Scientist: Which surface does this minibinder cover on its target, a YgiT-type zinc finger protein from the Terrabacteria group?

The target sequence is MFSCTVCLADESREELVEEVFRADGKYVLVKDIPAQVCARCGEESFSAKTAESVRVMVNEQGTSDASISPDIFTFVPTD

The starting binder is NLKIINESFDFTEEMIRKMYASGEGVSEEQFQRALQELADYRRAVESGEKSLEEGIEYLKIMFKLNKYFISKYGLDRERFLELNRALNQ

The two are predicted to dock like this:
């Protein structure tokens, strides 16, 4: 029985999602995460098993498949 | 804000304990490791080994991963949203 934590909608769709986490000053990309996505607001929710797997990958220094070096931009207002 | 960080650590512990009590496929070993990680992070922030900013980053991850349990297991949704908003500022 799905209930969105953010908007309380009761419908979701199952998707594989991609998330970027910032941990200890580094960016960690996790691809293909099984999620329930709120049909109303798009908020992503994860099962207990999925949440635990991601916690380990992001916080316990798992072995990654690859690494990337993103470009960093600082917002500059237009005069 | 140290108060928001302390309350968020407390709420995260509550979420982890509810996740385990649900029997939803998390083993006792995984539960104990998750609790230990939380305690180590909290201690590291309290001691200054990790900055408040690093603690906020960690808490944001944990809130994002575990919010499903708020609605499913009767945790305080409005409290979660209040803390989550504060962490994201």
């Amino acid at each position: 029985m799905f209930s969105c934590t953010v908007c309380l909608a009761d419908e979701s769709r199952e998707e594989l999602v991609e998330e970027v986490f910032r941990a200890d000053g580094k960016y960690v990309l996790v691809k293909d995460i099984p999620a329930q996505v709120c049909a109303r607001c798009g908020e992503e929710s994860f099962s207990a098993k999925t949440a635990e797997s991601v916690r380990v990958m992001v916080n316990e220094q798992g072995t990654s498949d690859a690494s990337i070096s993103p470009d960093i931009f600082t917002f500059v207002p237009t005069d | 804000n140290l108060k928001i960080i302390n309350e968020s650590f407390d709420f995260t512990e509550e979420m982890i304990r509810k996740m385990y009590a649900s029997g939803e496929g998390v083993s006792e070993e995984q539960f104990q490791r998750a609790l230990q990680e939380l305690a180590d992070y909290r201690r590291a922030v309290e001691s200054g080994e990790k900055s408040l900013e690093e603690g906020i980053e960690y808490l944001k991850i944990m809130f994002k991963l575990n919010k499903y349990f708020i609605s499913k297991y009767g945790l305080d949704r409005e409290r979660f949203l209040e803390l989550n908003r504060a962490l994201n500022q």

Colleague: It covers a target helix, neighboring strands and the N-terminal loop, mainly using its own second and third helices. All structures and outcomes here are computed, not measured. We compare each mutant with the parent sequence, the best binder so far.

Scientist: The binder's Leu65 sits among target Phe21, Phe46, Ala51, Val54 and Arg55. What does Leu65→His do to engagement?

Colleague: Probably much weaker engagement. No reliable bound arrangement emerges, presumably because this largely nonpolar pocket suits a polar ring poorly.

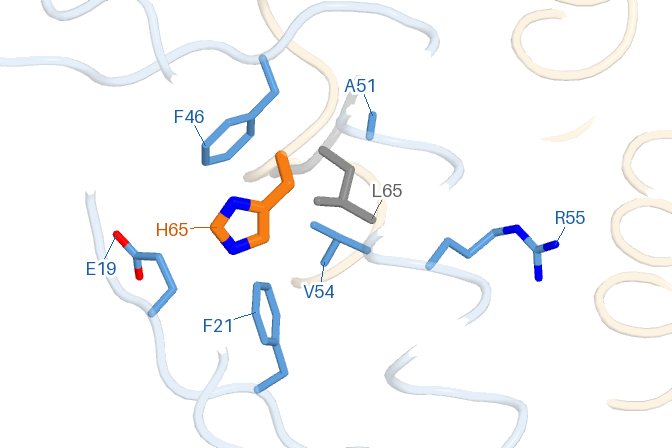
Leu65→His near target Phe21 and Phe46, with the old side chain gray, the new one orange and target residues blue. Only one of the repeated predictions is pictured each time, with dashes for its possible hydrogen bonds; a bond that most other predictions lack is treated as absent in the text.

Scientist: Ala34 touches target Arg55, and Ile61 touches target Phe21 and Ala23. After Ala34→Ser and Ile61→Tyr, how well does it bind?

Colleague: Probably far less well, with no dependable placement. Tyrosine may crowd the site, but either mutation could be responsible.

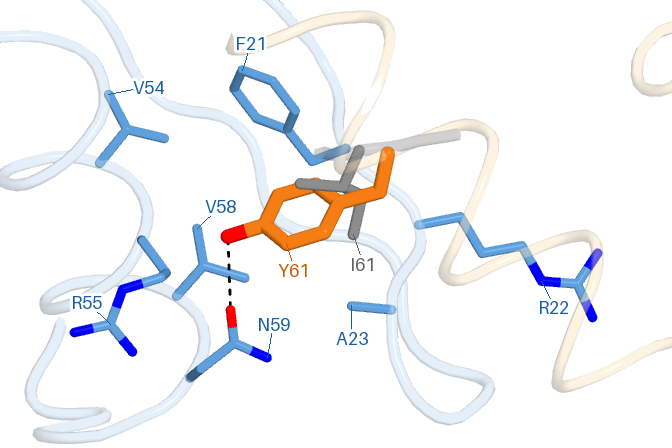
Ile61→Tyr near target Phe21 and Ala23.

Scientist: Glu24 grazes target Ala48 and Lys49, while Gln30 meets target Glu52. Is binding diminished by Glu24→Ile with Gln30→Asn?

Colleague: Yes, sharply, by prediction. Ile24 rests on Ala48 and Asn30 still reaches Glu52, so the contacts leave this unexplained.

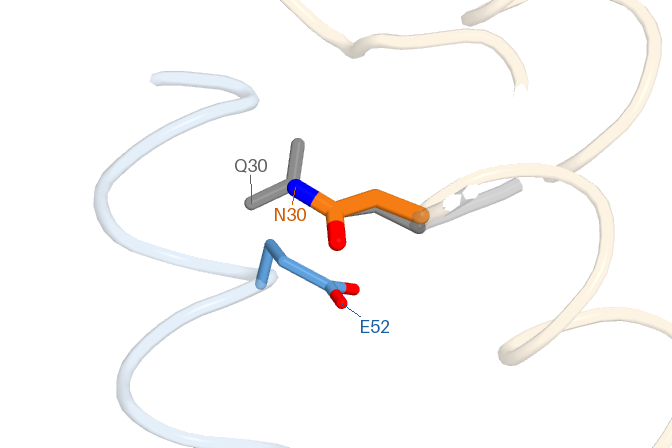
Gln30→Asn beside target Glu52.

Scientist: Arg77, in the fourth helix, hydrogen-bonds to the backbone of target Thr5 and Val6 and touches Leu8. Does Arg77→Tyr weaken or strengthen association?

Colleague: It is predicted to weaken it. Tyrosine only brushes the loop, and the binder's Lys67 and Ile70 lose contacts too. Arginine's long reach and hydrogen-bond donors likely secure this region.

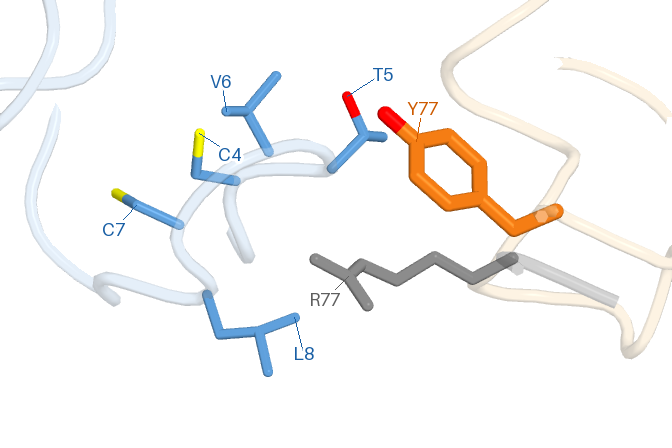
Arg77→Tyr near target Thr5 and Val6.

Scientist: Val26 touches target Ala48, Gln30 touches target Glu52, and Glu37 bonds with target Arg55 and Asn59. What follows from Val26→Tyr, Gln30→Thr and Glu37→Asn?

Colleague: Probably weaker engagement. The first two keep their partners, while Asn37 hydrogen-bonds to target Arg55 and Glu60. Losing the Arg55 salt bridge may contribute, though it is not isolated.

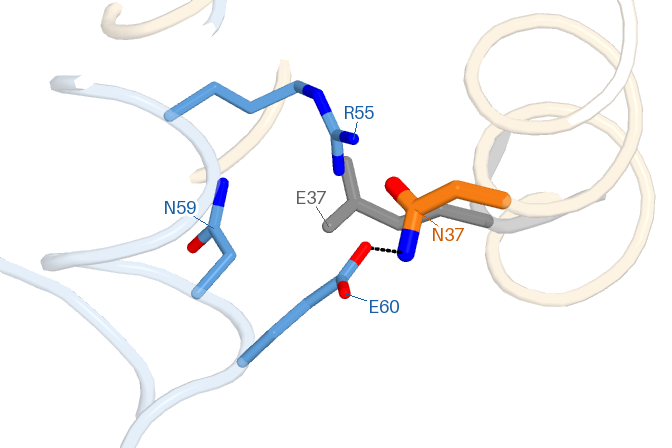
Glu37→Asn near target Arg55, Asn59 and Glu60.

Scientist: How well does it bind after Glu37→Pro alone, at that same Arg55 contact?

Colleague: Probably less well. Proline touches Arg55 but cannot pair with its charge. It may also distort the second helix, since the binder's Val26, Gln30 and Arg33 lose contacts.

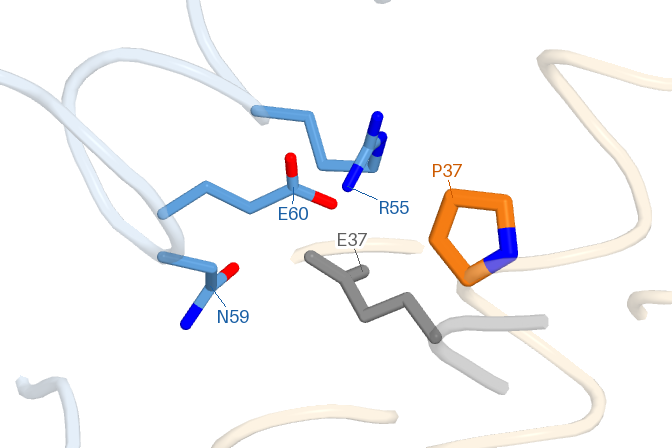
Glu37→Pro near target Arg55.

Scientist: Take Glu37→Asp there, with Glu53→Leu and Glu57→Asp. Glu53 has no steady partner, while Glu57 pairs with target Arg22 and bonds to the Asp24 backbone. Is binding diminished?

Colleague: No, it is predicted to be enhanced, and all three enter the parent sequence. Both aspartates keep their salt bridges despite dropping the Asn59 and Asp24 hydrogen bonds, and Leu53 makes no steady contact. The binder's Ser71 gains a hydrogen bond to target Thr5. Shorter acids evidently suffice, but individual credit is unclear.

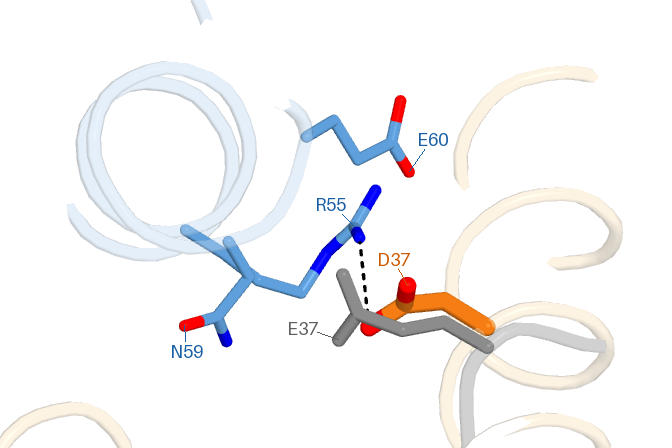
Glu37→Asp near target Arg55 and Glu60.

Scientist: Met19 touches target Ala48, while Ser71 and Arg77 hydrogen-bond to the target's N-terminal loop. Do Met19→Tyr, Ser71→Gly and Arg77→Glu weaken or strengthen association?

Colleague: They are expected to weaken it greatly. Tyr19 adds hydrogen bonds to the backbone of target Phe46 and Ala48, but Gly71 and Glu77 both let go of the loop, which plausibly outweighs that.

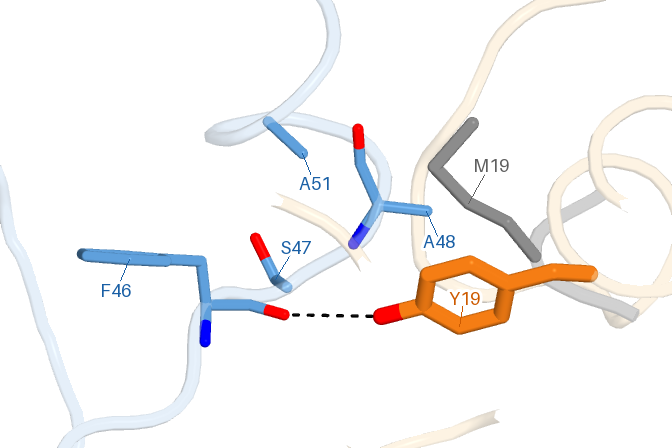
Met19→Tyr near target Phe46 and Ala48.

Scientist: Lys67 pairs with target Glu43 and bonds to the Glu44 backbone, Phe69 touches target Ala48, and Ser71 holds target Ser3 and Thr5. Predict the consequence of Lys67→Leu, Phe69→Ile and Ser71→Asn.

Colleague: Probably weaker engagement. Leu67 keeps a backbone bond to target Thr5 but loses the salt bridge, Ile69 loses contact, and Asn71 bonds to target Ser3 and Cys4. The missing charge is one suspect.

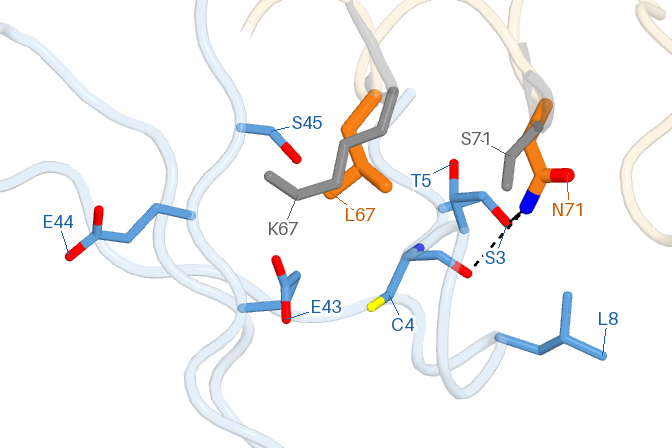
Lys67→Leu and Ser71→Asn near target Ser3, Thr5 and Glu43.

Scientist: And how well does it bind with just Lys67→Phe, opposite target Glu43?

Colleague: Probably far less well. The ring lies against target Thr5, Val6 and Glu43, but that packing apparently cannot replace lysine's salt bridge and its bond to Glu44.

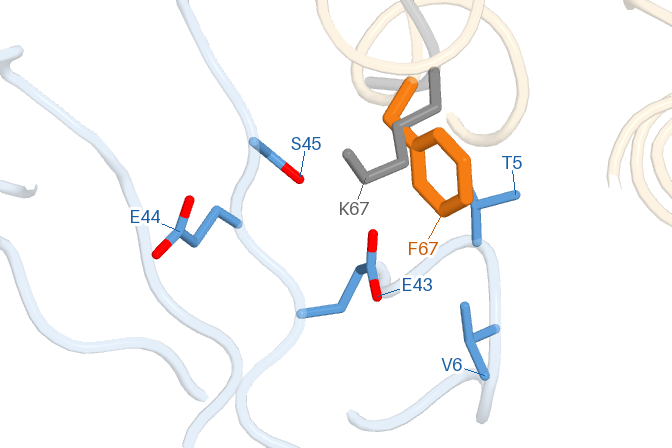
Lys67→Phe near target Thr5, Val6 and Glu43.

Scientist: Ala34 rests against target Arg55. Is binding diminished by Ala34→Tyr?

Colleague: Yes, a large drop is predicted. Tyrosine still touches Arg55 and gains no partner. The space may be too tight, although the contacts do not establish that.

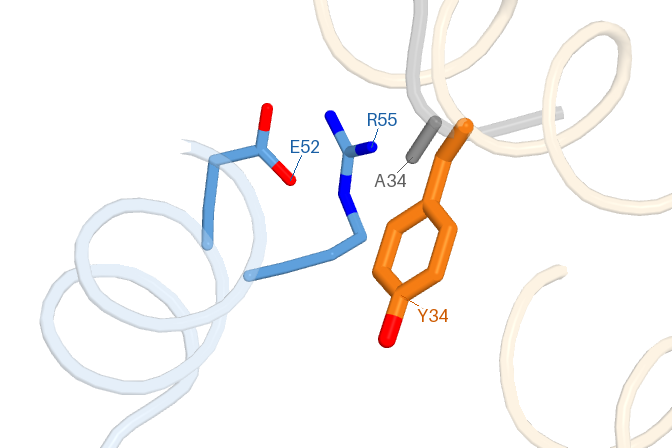
Ala34→Tyr near target Glu52 and Arg55.

Scientist: Does Arg77→Ala, at the contact with the backbone of target Thr5 and Val6, weaken or strengthen association?

Colleague: It probably weakens it greatly. Alanine makes no steady contact, and the binder's Ser71 loses its bond to Thr5. Like the other replacements, this suggests arginine anchors the loop.

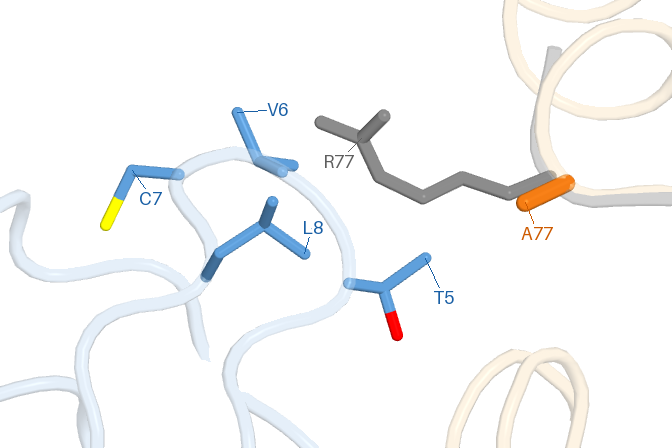
Arg77→Ala near target Thr5 and Val6.

Scientist: What about Ala34→Arg with Lys67→Met, facing target Arg55 and Glu43 respectively?

Colleague: Probably weaker engagement. Arg34 pairs with target Glu52 but brings positive charge near Arg55. Met67 touches Glu43 without a salt bridge. Either could be costly.

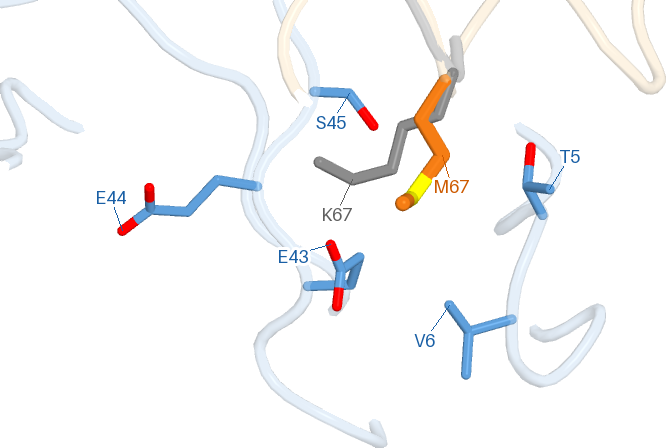
Lys67→Met near target Thr5 and Glu43.

Scientist: Glu54 lies near target Asp24, and Phe69 touches target Ala48. After Glu54→Lys and Phe69→Ala, how well does it bind?

Colleague: Probably better, so both join the parent sequence. Lys54 settles against Asp24, while Ala69 has no steady partner. Relief of repulsion between two acids is a plausible reason, though the mutations are not separated.

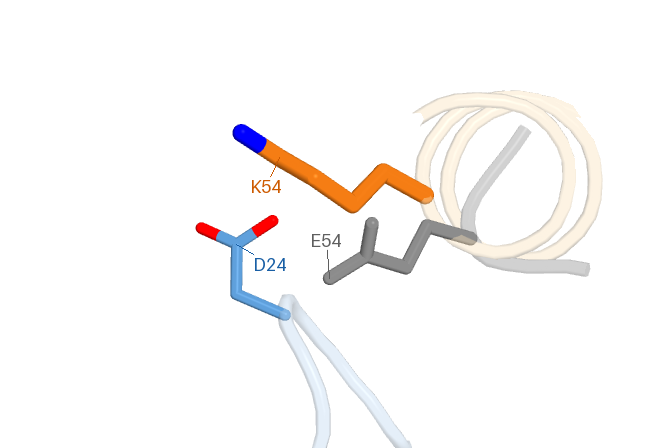
Glu54→Lys beside target Asp24.

Scientist: Gln30 meets target Glu52, and Leu65 fills the pocket by target Phe46. Is binding diminished by Gln30→Glu with Leu65→Phe?

Colleague: Yes, heavily, in the prediction. Glu30 switches to a salt bridge with target Lys49. Phe65 reaches target Phe21 and Ile33 but leaves Arg55. The pocket may need leucine's shape as well as its hydrophobicity, though Glu30 could share the blame.

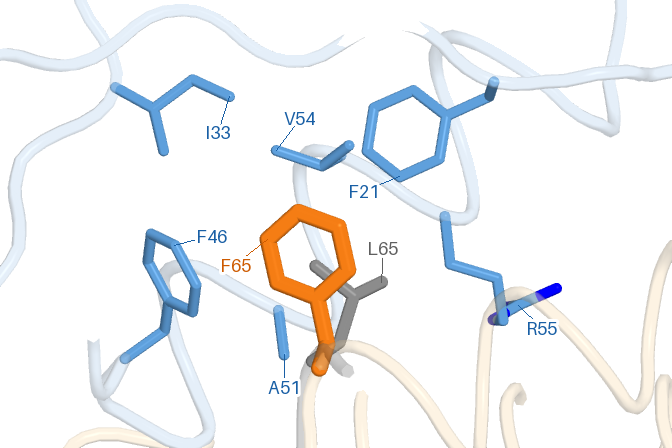
Gln30→Glu's companion mutation, Leu65→Phe, near target Phe21, Ile33 and Phe46.

Scientist: In this parent sequence, Lys67 still bonds with target Glu43 and Glu44. Does Lys67→Phe weaken or strengthen association here?

Colleague: Again, it is predicted to weaken it greatly. Phe67 retains only its backbone bond to target Thr5, reinforcing the inference that this acidic strand wants a positive partner.

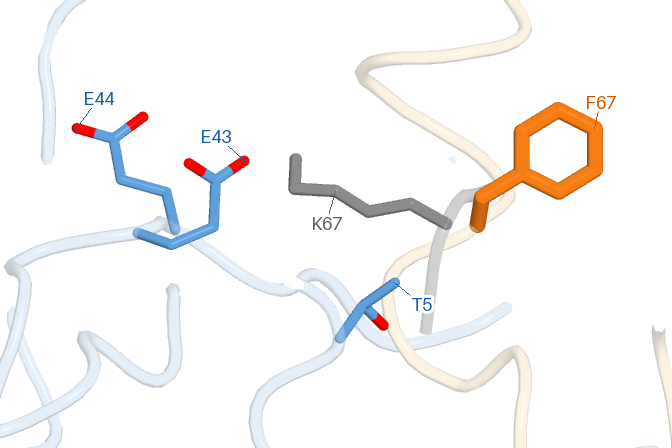
Lys67→Phe near target Thr5, Glu43 and Glu44.

Scientist: Ile70 leans on target Thr5. Predict the consequence of Ile70→Val.

Colleague: Probably stronger engagement, and it is carried forward. Valine keeps that contact, the binder's Ser71 now touches and hydrogen-bonds to Thr5, and its Lys64 packs against target Glu19. Trimming one carbon may let the helix seat more closely.

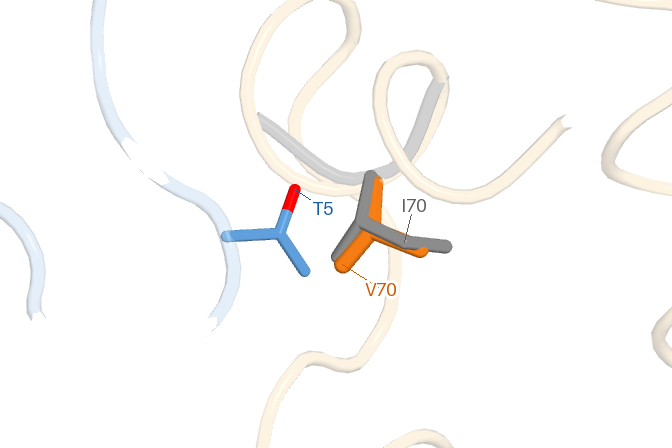
Ile70→Val beside target Thr5.

Scientist: Tyr20 hydrogen-bonds to target Glu52, Asp57 pairs with target Arg22, and Ile61 touches target Phe21 and Ala23. How is binding after Tyr20→Leu, Asp57→Pro and Ile61→Phe?

Colleague: Probably far poorer. Leu20 loses contact, Pro57 hardly reaches Arg22, and Phe61 trades Ala23 for target Arg55 and Val58. Lost polar bonds, proline within a helix and added bulk could all contribute.

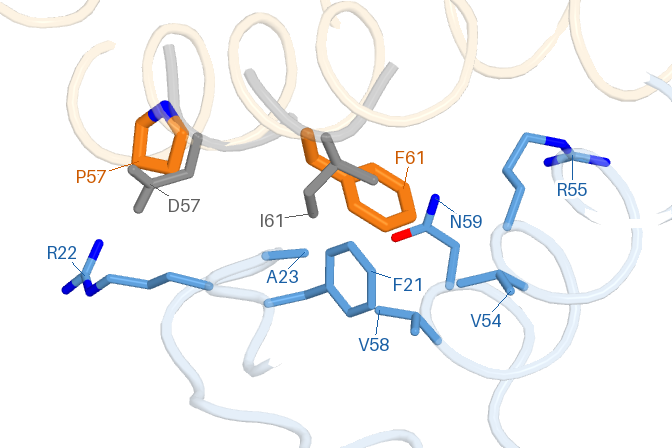
Ile61→Phe and Asp57→Pro near target Phe21, Arg22 and Val58.

Scientist: Arg33 pairs with target Glu60 and lies near target Arg55. Is binding diminished by Arg33→Lys?

Colleague: No, it is predicted to be about the same, and the parent sequence stays. Lysine keeps the Glu60 salt bridge, so either positive side chain seems to serve.

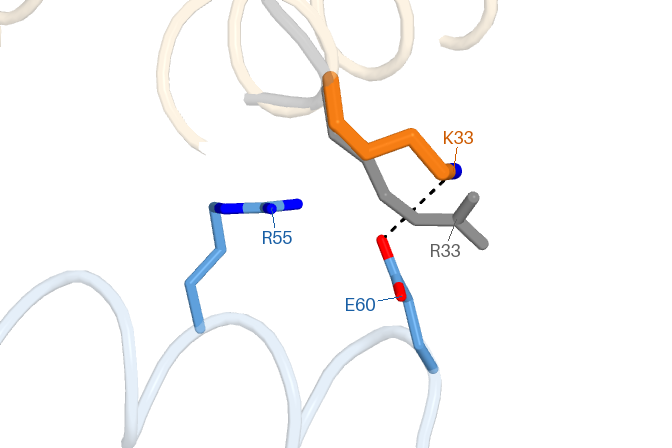
Arg33→Lys near target Arg55 and Glu60.

Scientist: Which design comes out best overall?

Colleague: The one carrying Glu37→Asp, Glu53→Leu, Glu54→Lys, Glu57→Asp, Phe69→Ala and Ile70→Val. Its interface is confidently modelled, and its predicted binding is far better than the starting binder's.

Its sequence is NLKIINESFDFTEEMIRKMYASGEGVSEEQFQRALQDLADYRRAVESGEKSLLKGIDYLKIMFKLNKYAVSKYGLDRERFLELNRALNQ

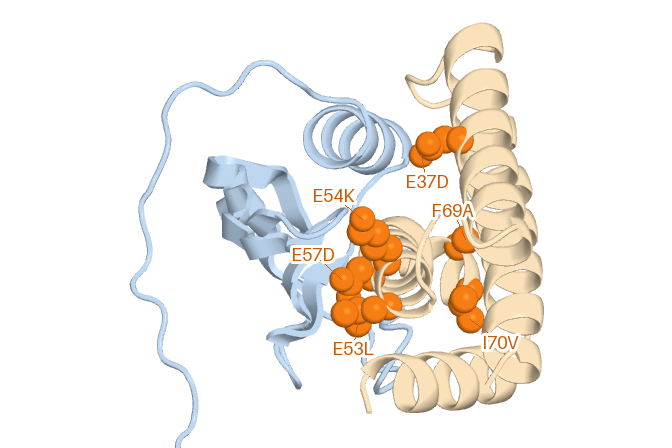
The final complex, with the target pale blue, the binder pale orange and side chains that differ from the start as orange spheres.

Scientist: So what does this target want from a binder?

Colleague: The predictions favor an aliphatic center, with the binder's Leu65 in the pocket by target Phe46 and its Ile61 against target Phe21. At the target's N-terminal loop, they favor arginine at binder position 77 for backbone hydrogen bonds, a compact valine at 70 and serine at 71.

Around these, they favor complementary charges: the binder's Lys67 opposite target Glu43, its Asp37 and Asp57 opposite target Arg55 and Arg22, and either arginine or lysine at 33 opposite target Glu60. Lysine at 54 appears to suit target Asp24, though the support for binder positions 54, 57, 61 and 71 comes only from combined mutations.

They disfavor aromatic rings at binder positions 34 and 67, and probably at 61 and 65, along with proline in the contacting helices and any swap that gives up the polar bonds of Lys67 or Arg77 for packing alone.